Sequence edits in a nanobody designed against ribosomal protein uL16

Target, large ribosomal subunit protein uL16: MLMPKRVKYRKTQRGRMKGNSGRGTDVSFGSFGLKAIEPAWITSRQIEAARVAMTRFMKRDGKIWIRIFPDKPVTKKPAETRMGSGKGSPEFWVAVVKPGRIMFEADGVPKEVATEAFRLAAKKLPIKTRFIVRPDYED

Starting nanobody, numbered sequentially: QVQLVESGGGLVQAGGSLRLSCAASGSLSGVIYMGWYRQAPGKQRELVAAISSSGGTYYADSVKGRFTLSRDNAKNTVYLQMNSLKPEDTAVYYCNVGMGRQYWGQGTQVTVSS

In silico complex, binder last:
């Protein structure tokens, strides 16, 4: 068995992102949604890349909602190099996402268009995703 | 209520062309998109082409470059020009309008002989 190593401790700390989302698990603004099925930190650049992919494909028709916000700053400076009372400056920002979280929604296009738009968006994201249709959607 | 009437289907040889028309009438304020689906025997209905209220178009990969969707707003009519037809294009073609929910025509048969 692997003895306690820093890697195992880091894996255990990462387990804090395990568990299902308690909020934002249902499509509520549009007819279609893109749901996370893995935990991750999703950077603001990844969110923007996904948004652009959807917008380009949908040709600015329809409507897109972003249901996650990159509100967590990430710094990489070691603690021993920080002076004074503060952290180092953020290098980038992330949204903390748990499985079940709806990340994007769409409406105003056929279901098949939304499906393809979300497929393209998912390529920009670091996790597996699932396409979701609002339960009361009328075919 | 929205009424949709398709026309222009028929029998055509492979490589030929057809032009489908769909005239919409009734309460059309709030139309989000209009377009065409098709359904071959034993297969699920699939989107062929759609045009949004702003004029943006979508085409299924199987028809890109061969089919052209256009709209006459004054007549509330969409047209599907189908060129270079293949036997695989044989299906019932349904006009479709999205307005929060979807509305469907009765369908028009397109048959492409080899």
């Amino acid at each position: 068995m692997l003895m306690p190593k820093r890697v195992k401790y880091r894996k255990t700390q990462r387990g804090r992102m395990k568990g299902n989302s308690g909020r934002g698990t249902d499509v509520s603004f549009g007819s279609f949604g893109l749901k996370a099925i893995e935990p991750a930190w999703i950077t603001s650049r990844q969110i923007e890349a996904a948004r652009v992919a959807m917008t380009r494909f949908m040709k600015r028709d329809g409507k897109i909602w972003i249901r996650i916000f990159p509100d967590k700053p990430v710094t990489k400076k070691p603690a021993e190099t920080r002076m004074g009372s503060g952290k180092g400056s953020p290098e980038f920002w992330v949204a903390v996402v748990k499985p079940g979280r709806i990340m994007f929604e769409a409406d105003g296009v056929p279901k098949e268009v939304a499906t393809e738009a979300f497929r393209l968006a998912a390529k920009k994201l670091p996790i597996k995703t699932r396409f979701i249709v609002r339960p009361d959607y009328e075919d | 209520q929205v009424q949709l009437v398709e026309s222009g289907g028929g029998l055509v040889q492979a490589g030929g062309s057809l032009r489908l028309s769909c005239a919409a009438s009734g309460s059309l304020s709030g139309v989000i998109y209009m377009g065409w689906y098709r359904q071959a025997p034993g297969k699920q209905r699939e989107l062929v082409a759609a045009i949004s209220s702003s004029g943006g178009t979508y085409y299924a990969d199987s028809v890109k470059g061969r089919f052209t969707l256009s709209r006459d707003n004054a007549k509330n009519t969409v047209y599907l020009q189908m060129n270079s037809l293949k036997p695989e294009d044989t299906a019932v073609y349904y006009c479709n309008v999205g307005m929060g929910r979807q509305y469907w025509g009765q369908g028009t048969q397109v048959t492409v002989s080899s």

The site on uL16 comprised helical residues Phe57, Met58, Glu112 and Val113, and loop residues Lys59, Asp61, Gly108 to Pro110 and Tyr137 to Asp139. All structures and binding effects described here came from prediction, not from experiment. Each mutant was made from and compared with the working design, the best nanobody up to that point.

The first mutant was p.Tyr33Leu/p.Arg101His. Tyr33 in CDR1 had packed against target Val109 and Pro110, and Arg101 in CDR3 had formed a salt bridge with target Glu138. Predicted binding was reduced, and no reliable complex emerged. Losing either the ring or the full positive charge could have been responsible.

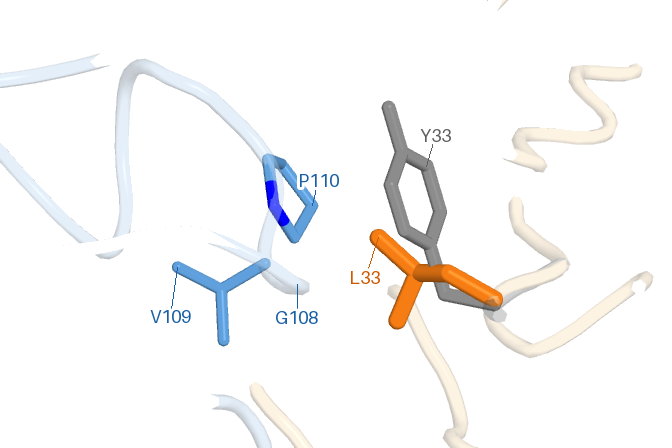
p.Tyr33Leu overlaid on the earlier pose near Gly108, Val109 and Pro110, with the old side chain gray, the new one orange and target residues blue. Here and below, any dashes link polar atoms that lie close in one sampled model; the text follows the consensus of the predictions, so the two can differ.

The edit p.Ile32Pro changed a CDR1 residue resting against target Gly108. The predicted effect was positive, and this became the working design. Proline kept that contact, while binder Tyr33 also reached Gly108 and binder Gln102 gained packing against target Tyr137. Proline restricts the backbone and may have steadied the loop.

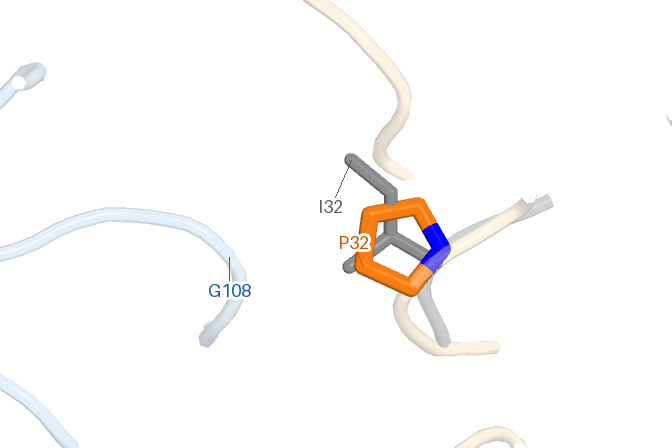
p.Ile32Pro beside target Gly108.

In p.Gly56Tyr, a ring was added to a CDR2 residue that had only grazed target Asp61. The mutant was expected to be a weaker binder. Tyr56 packed against target Lys59, and binder Gly100 made backbone hydrogen bonds to target Ser31, Asp107 and Arg134. However, binder Pro32 left Gly108 and binder Tyr58 left target Phe57, suggesting that the added bulk shifted the nanobody unfavorably.

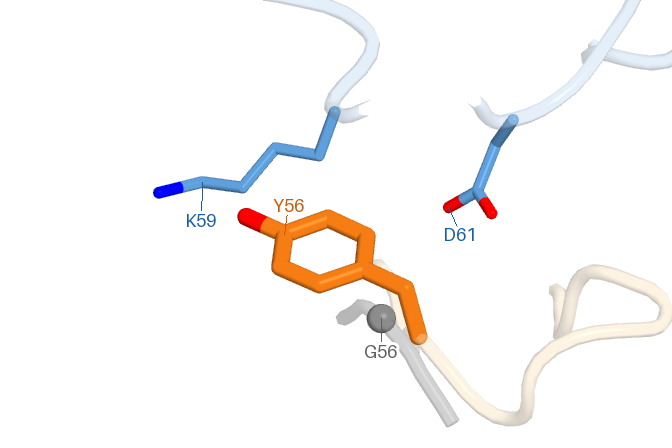
p.Gly56Tyr with target Lys59 and Asp61.

Next, p.Tyr33Phe removed the hydroxyl from the ring lying over target Gly108 to Pro110. Predicted binding was greatly reduced. The complex could not be modelled with confidence, and the earlier packing contacts did not explain why so small a change mattered.

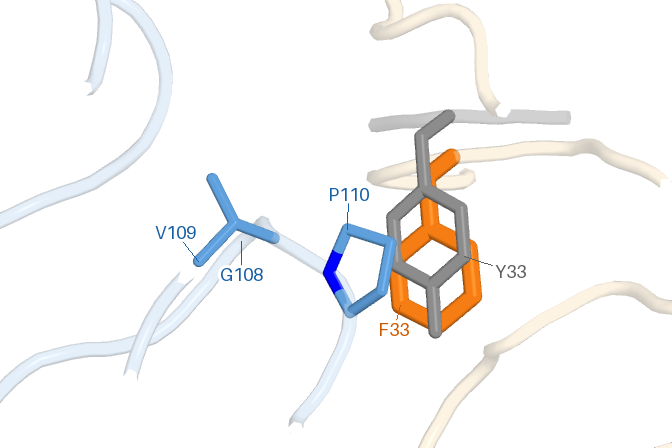
p.Tyr33Phe with target Gly108, Val109 and Pro110.

The mutant p.Tyr33Phe/p.Arg101Lys altered the same ring together with the salt-bridge partner of target Glu138. Its predicted effect was negative. Phe33 covered Gly108 to Pro110 and reached Asp61, but Lys101 held no lasting contact, and framework Leu47 lost target Pro110. Lysine may have lacked arginine's reach, although its effect was not isolated.

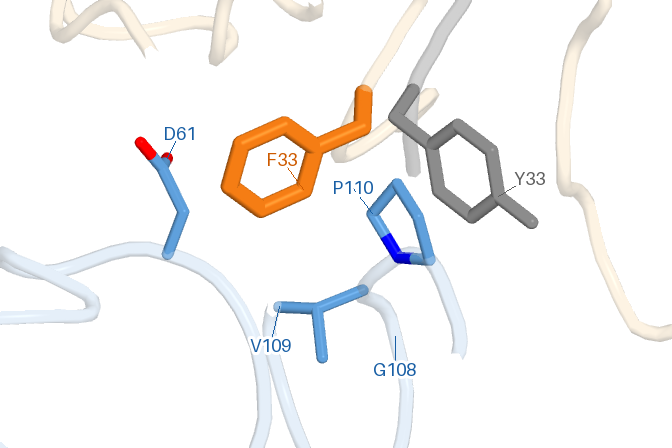
p.Tyr33Phe with target Asp61, Gly108, Val109 and Pro110.

Thr57 in CDR2, whose backbone hydrogen-bonded to target Lys59, was replaced in p.Thr57Asp. This was predicted to be deleterious. Aspartate kept the bond and added a salt bridge to Lys59, but neighboring binder Tyr58 again lost Phe57. The new charge pair apparently did not repay the lost aromatic packing.

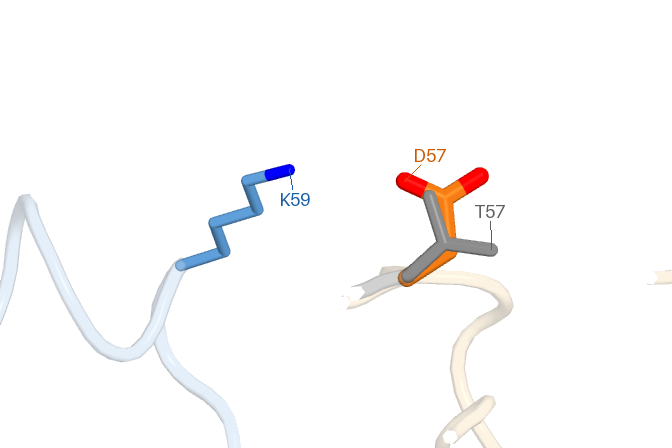
p.Thr57Asp with target Lys59.

The edit p.Arg101Asp reversed the charge paired with target Glu138. A much weaker binder was expected, and no dependable pose was found. Aspartate probably replaced attraction with repulsion from the target's acidic tail.

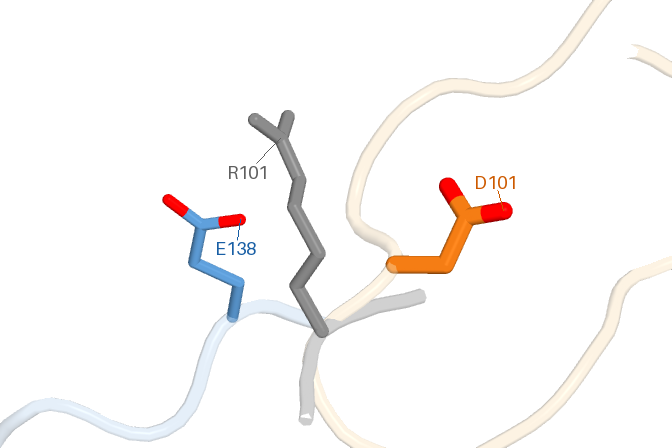
p.Arg101Asp overlaid on the earlier pose near target Glu138.

In p.Tyr33Lys/p.Gln102Ile, the ring over Gly108 to Pro110 was changed along with a CDR3 glutamine that had hydrogen-bonded to target Tyr137 and packed against it and Asp139. The predicted effect was strongly negative, leaving the binding mode unresolved. Lysine brought charge to a nonpolar patch and isoleucine lacked a hydrogen-bonding side chain, so either may have contributed.

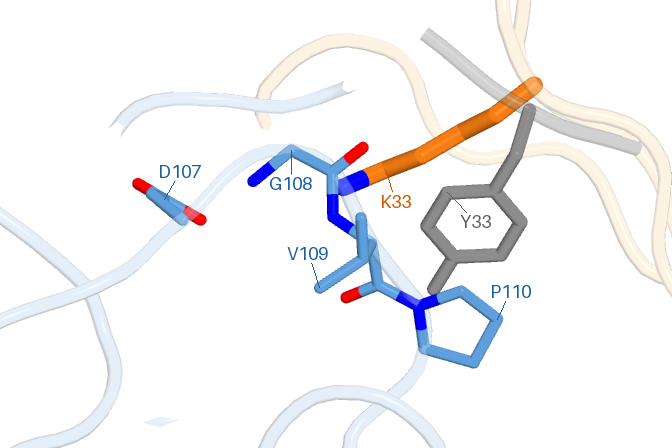
p.Tyr33Lys overlaid on the earlier pose near target Asp107 to Pro110.

The same glutamine, in contact with Tyr137 and Asp139, was changed alone in p.Gln102Tyr. Predicted binding fell sharply, with no reliable placement of the nanobody. A rigid ring may have fitted poorly where the flexible amide had sat.

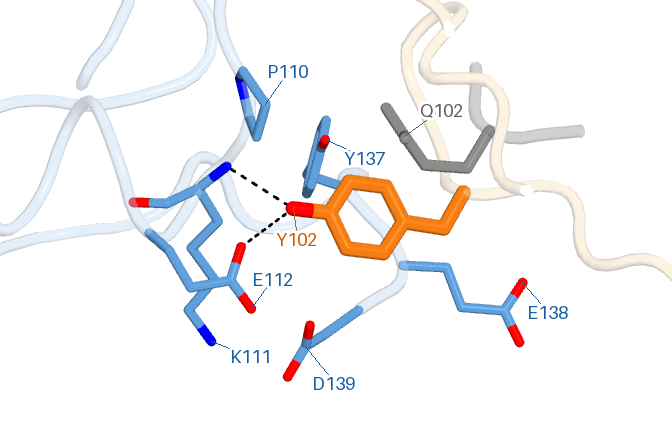
p.Gln102Tyr with target Pro110 to Glu112 and Tyr137 to Asp139.

The edit p.Gly98Leu gave a side chain to a CDR3 position with no persistent target contact. It was predicted to be beneficial and was carried forward. Leu98 packed against target Val109 and Pro110, probably burying more of this hydrophobic patch. Binder Tyr33 gained contact with Asp61, Tyr58 with Glu112, and Gln102 hydrogen-bonded to the Glu138 backbone. Meanwhile, binder Pro32 lost its packing on Gly108, and framework Tyr37 lost its hydrogen bond and packing with Glu112.

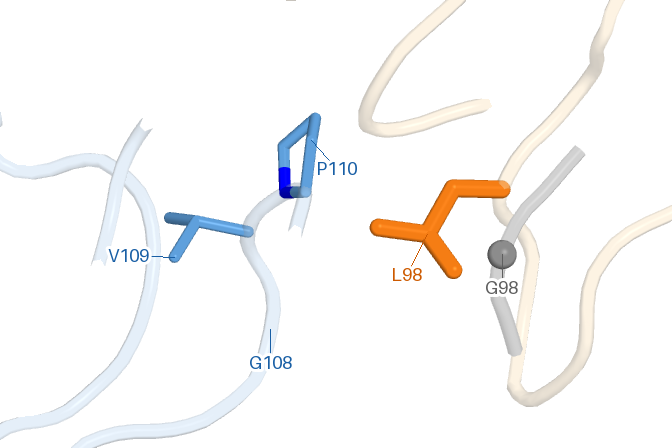
p.Gly98Leu with target Gly108, Val109 and Pro110.

The mutant p.Tyr33Arg/p.Ser54Gly replaced the ring touching target Asp61, Val109 and Pro110, and a CDR2 serine hydrogen-bonded to Asp61. It was expected to be a far weaker binder and yielded no trustworthy complex. Charge on the hydrophobic patch and loss of the serine hydroxyl were both plausible causes.

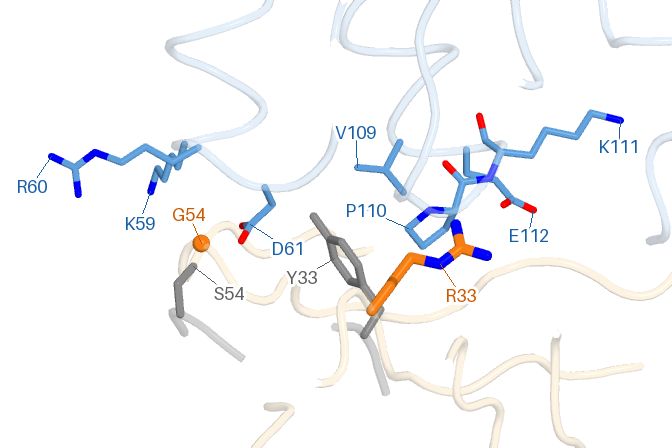
p.Tyr33Arg/p.Ser54Gly overlaid on the earlier pose near target Lys59 to Asp61 and Val109 to Glu112.

Ser52 in CDR2, which also hydrogen-bonded to and packed against Asp61, was enlarged in p.Ser52Tyr. Predicted binding was reduced. Tyr52 packed against Asp61, Val109 and Pro110 without the hydrogen bond. Binder Pro32 and Tyr37 regained their contacts, but Tyr33 lost Asp61, Tyr58 lost Glu112 and Leu98 lost Val109. The ring seemingly competed for surface that was already covered.

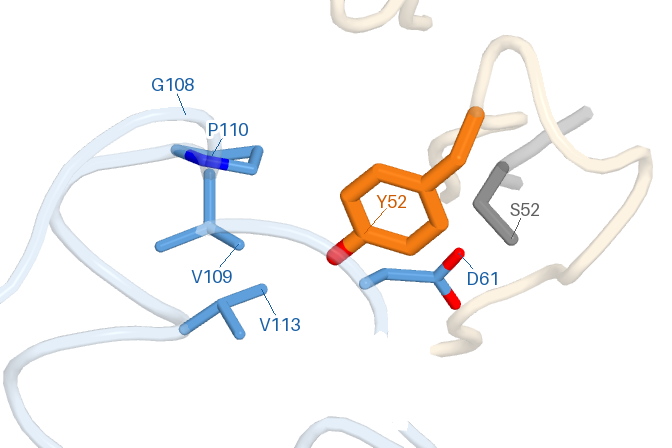
p.Ser52Tyr with target Asp61, Gly108 to Pro110 and Val113.

The edit p.Met99Leu concerned a CDR3 residue without stable target contact. It was predicted to be neutral and was not retained. Leucine likewise stayed clear of uL16, which probably explained the similarity.

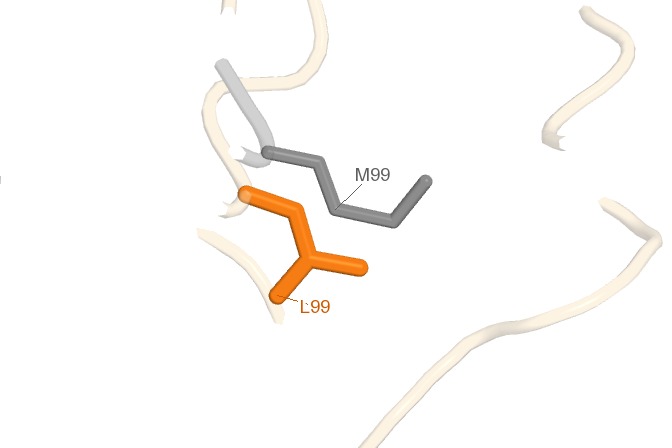
p.Met99Leu, with no target residue near enough to be drawn.

In p.Tyr33Phe/p.Tyr58His, the CDR1 ring on Asp61, Val109 and Pro110 was changed together with the CDR2 ring on target Phe57, Glu112 and Val113. Predicted binding was improved, giving a new working design. Phe33 kept its predecessor's contacts and added Gly108, while His58 retained Phe57 and Val113. Binder Tyr37 recovered its hydrogen bond and packing with Glu112, perhaps because histidine left more room, and Gln102 lost its bond to the Glu138 backbone. Neither edit could be credited alone. Given the earlier Phe33 mutants, tolerance of phenylalanine may have depended on Leu98, His58 or both.

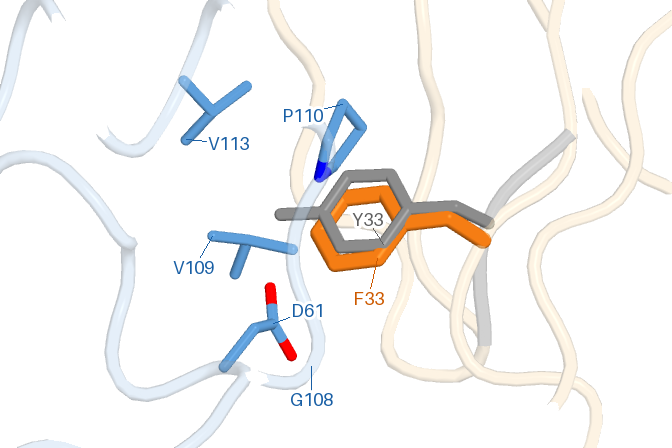
p.Tyr33Phe with target Asp61, Gly108 to Pro110 and Val113.

The edit p.Phe33Asp exchanged the ring spanning Asp61 and Gly108 to Pro110 for a short acid. This was predicted to be highly deleterious, and the pose became uncertain. Aspartate probably covered the nonpolar patch poorly and may have repelled Asp61.

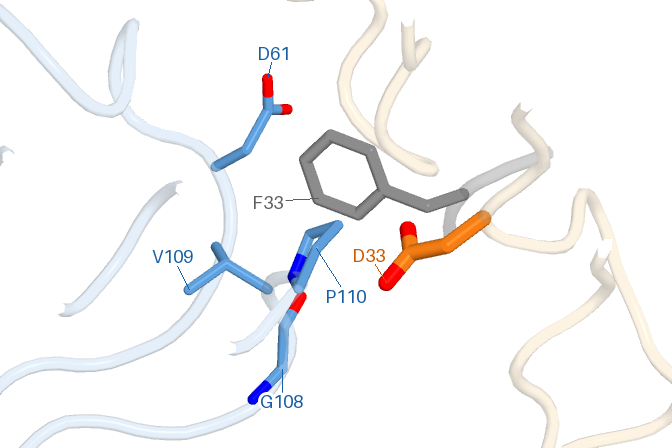
p.Phe33Asp overlaid on the earlier pose near target Asp61 and Gly108 to Pro110.

The CDR1 mutant p.Leu28Ile/p.Pro32Ile changed a leucine with no regular target contact and a proline that now only brushed Gly108. Predicted binding was essentially unchanged, and the working design was kept. Each isoleucine behaved like the residue it replaced, suggesting that proline's earlier advantage mattered less in this background.

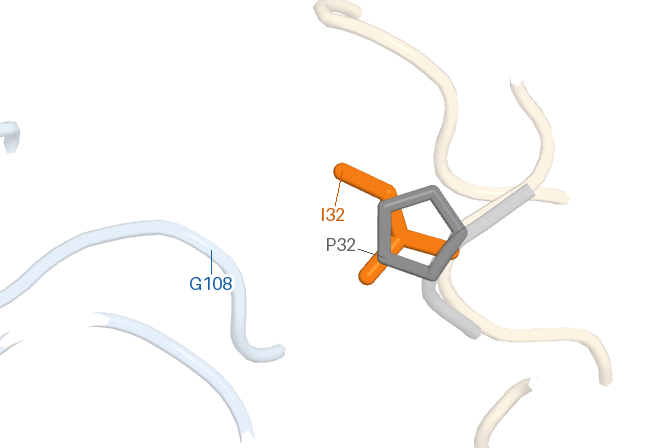
p.Pro32Ile beside target Gly108.

In p.Gln102Ala, the glutamine, by then only lightly touching target Tyr137 to Asp139, was shortened. The predicted effect was negative. Alanine made no sustained contact, so those slight interactions, or an influence on CDR3 shape, may still have counted.

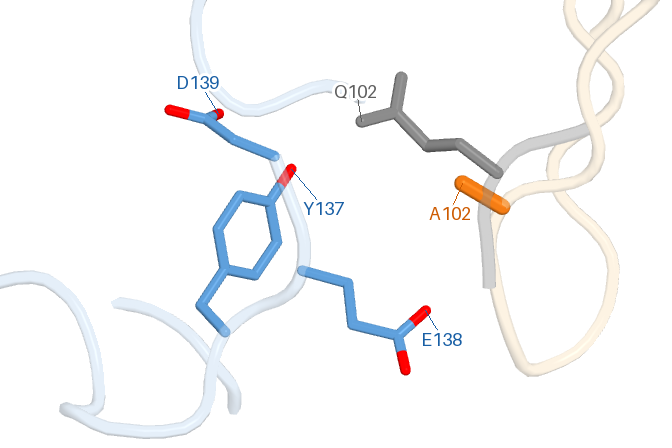
p.Gln102Ala with target Tyr137, Glu138 and Asp139.

The best design overall carried p.Ile32Pro/p.Tyr33Phe/p.Tyr58His/p.Gly98Leu. It had a confidently modelled interface and was expected to be a far stronger binder than the starting nanobody.

Final sequence: QVQLVESGGGLVQAGGSLRLSCAASGSLSGVPFMGWYRQAPGKQRELVAAISSSGGTHYADSVKGRFTLSRDNAKNTVYLQMNSLKPEDTAVYYCNVLMGRQYWGQGTQVTVSS

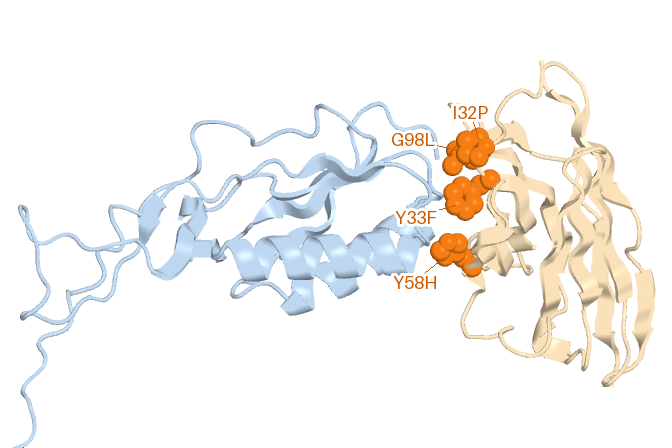
The final complex, with uL16 pale blue, the nanobody pale orange and side chains differing from the start as orange spheres.

The predictions favored hydrophobic coverage of target Val109 and Pro110, using leucine at binder position 98 and an aromatic ring at 33, where the choice between tyrosine and phenylalanine depended on the other residues. They also favored a ring at binder position 58 against target Phe57 and Val113. Around this core, the preferred design paired target acids with polar binder side chains: Ser52 and Ser54 with Asp61, Tyr37 with Glu112 (also packed by Leu47), and Arg101 with Glu138. Glutamine was preferred at 102, while positions 28 and 99 appeared tolerant of conservative changes. The predictions disfavored charged residues at 33, aspartate at 57 or 101, tyrosine at 52, 56 or 102, and new contacts gained at the expense of packing against target Phe57.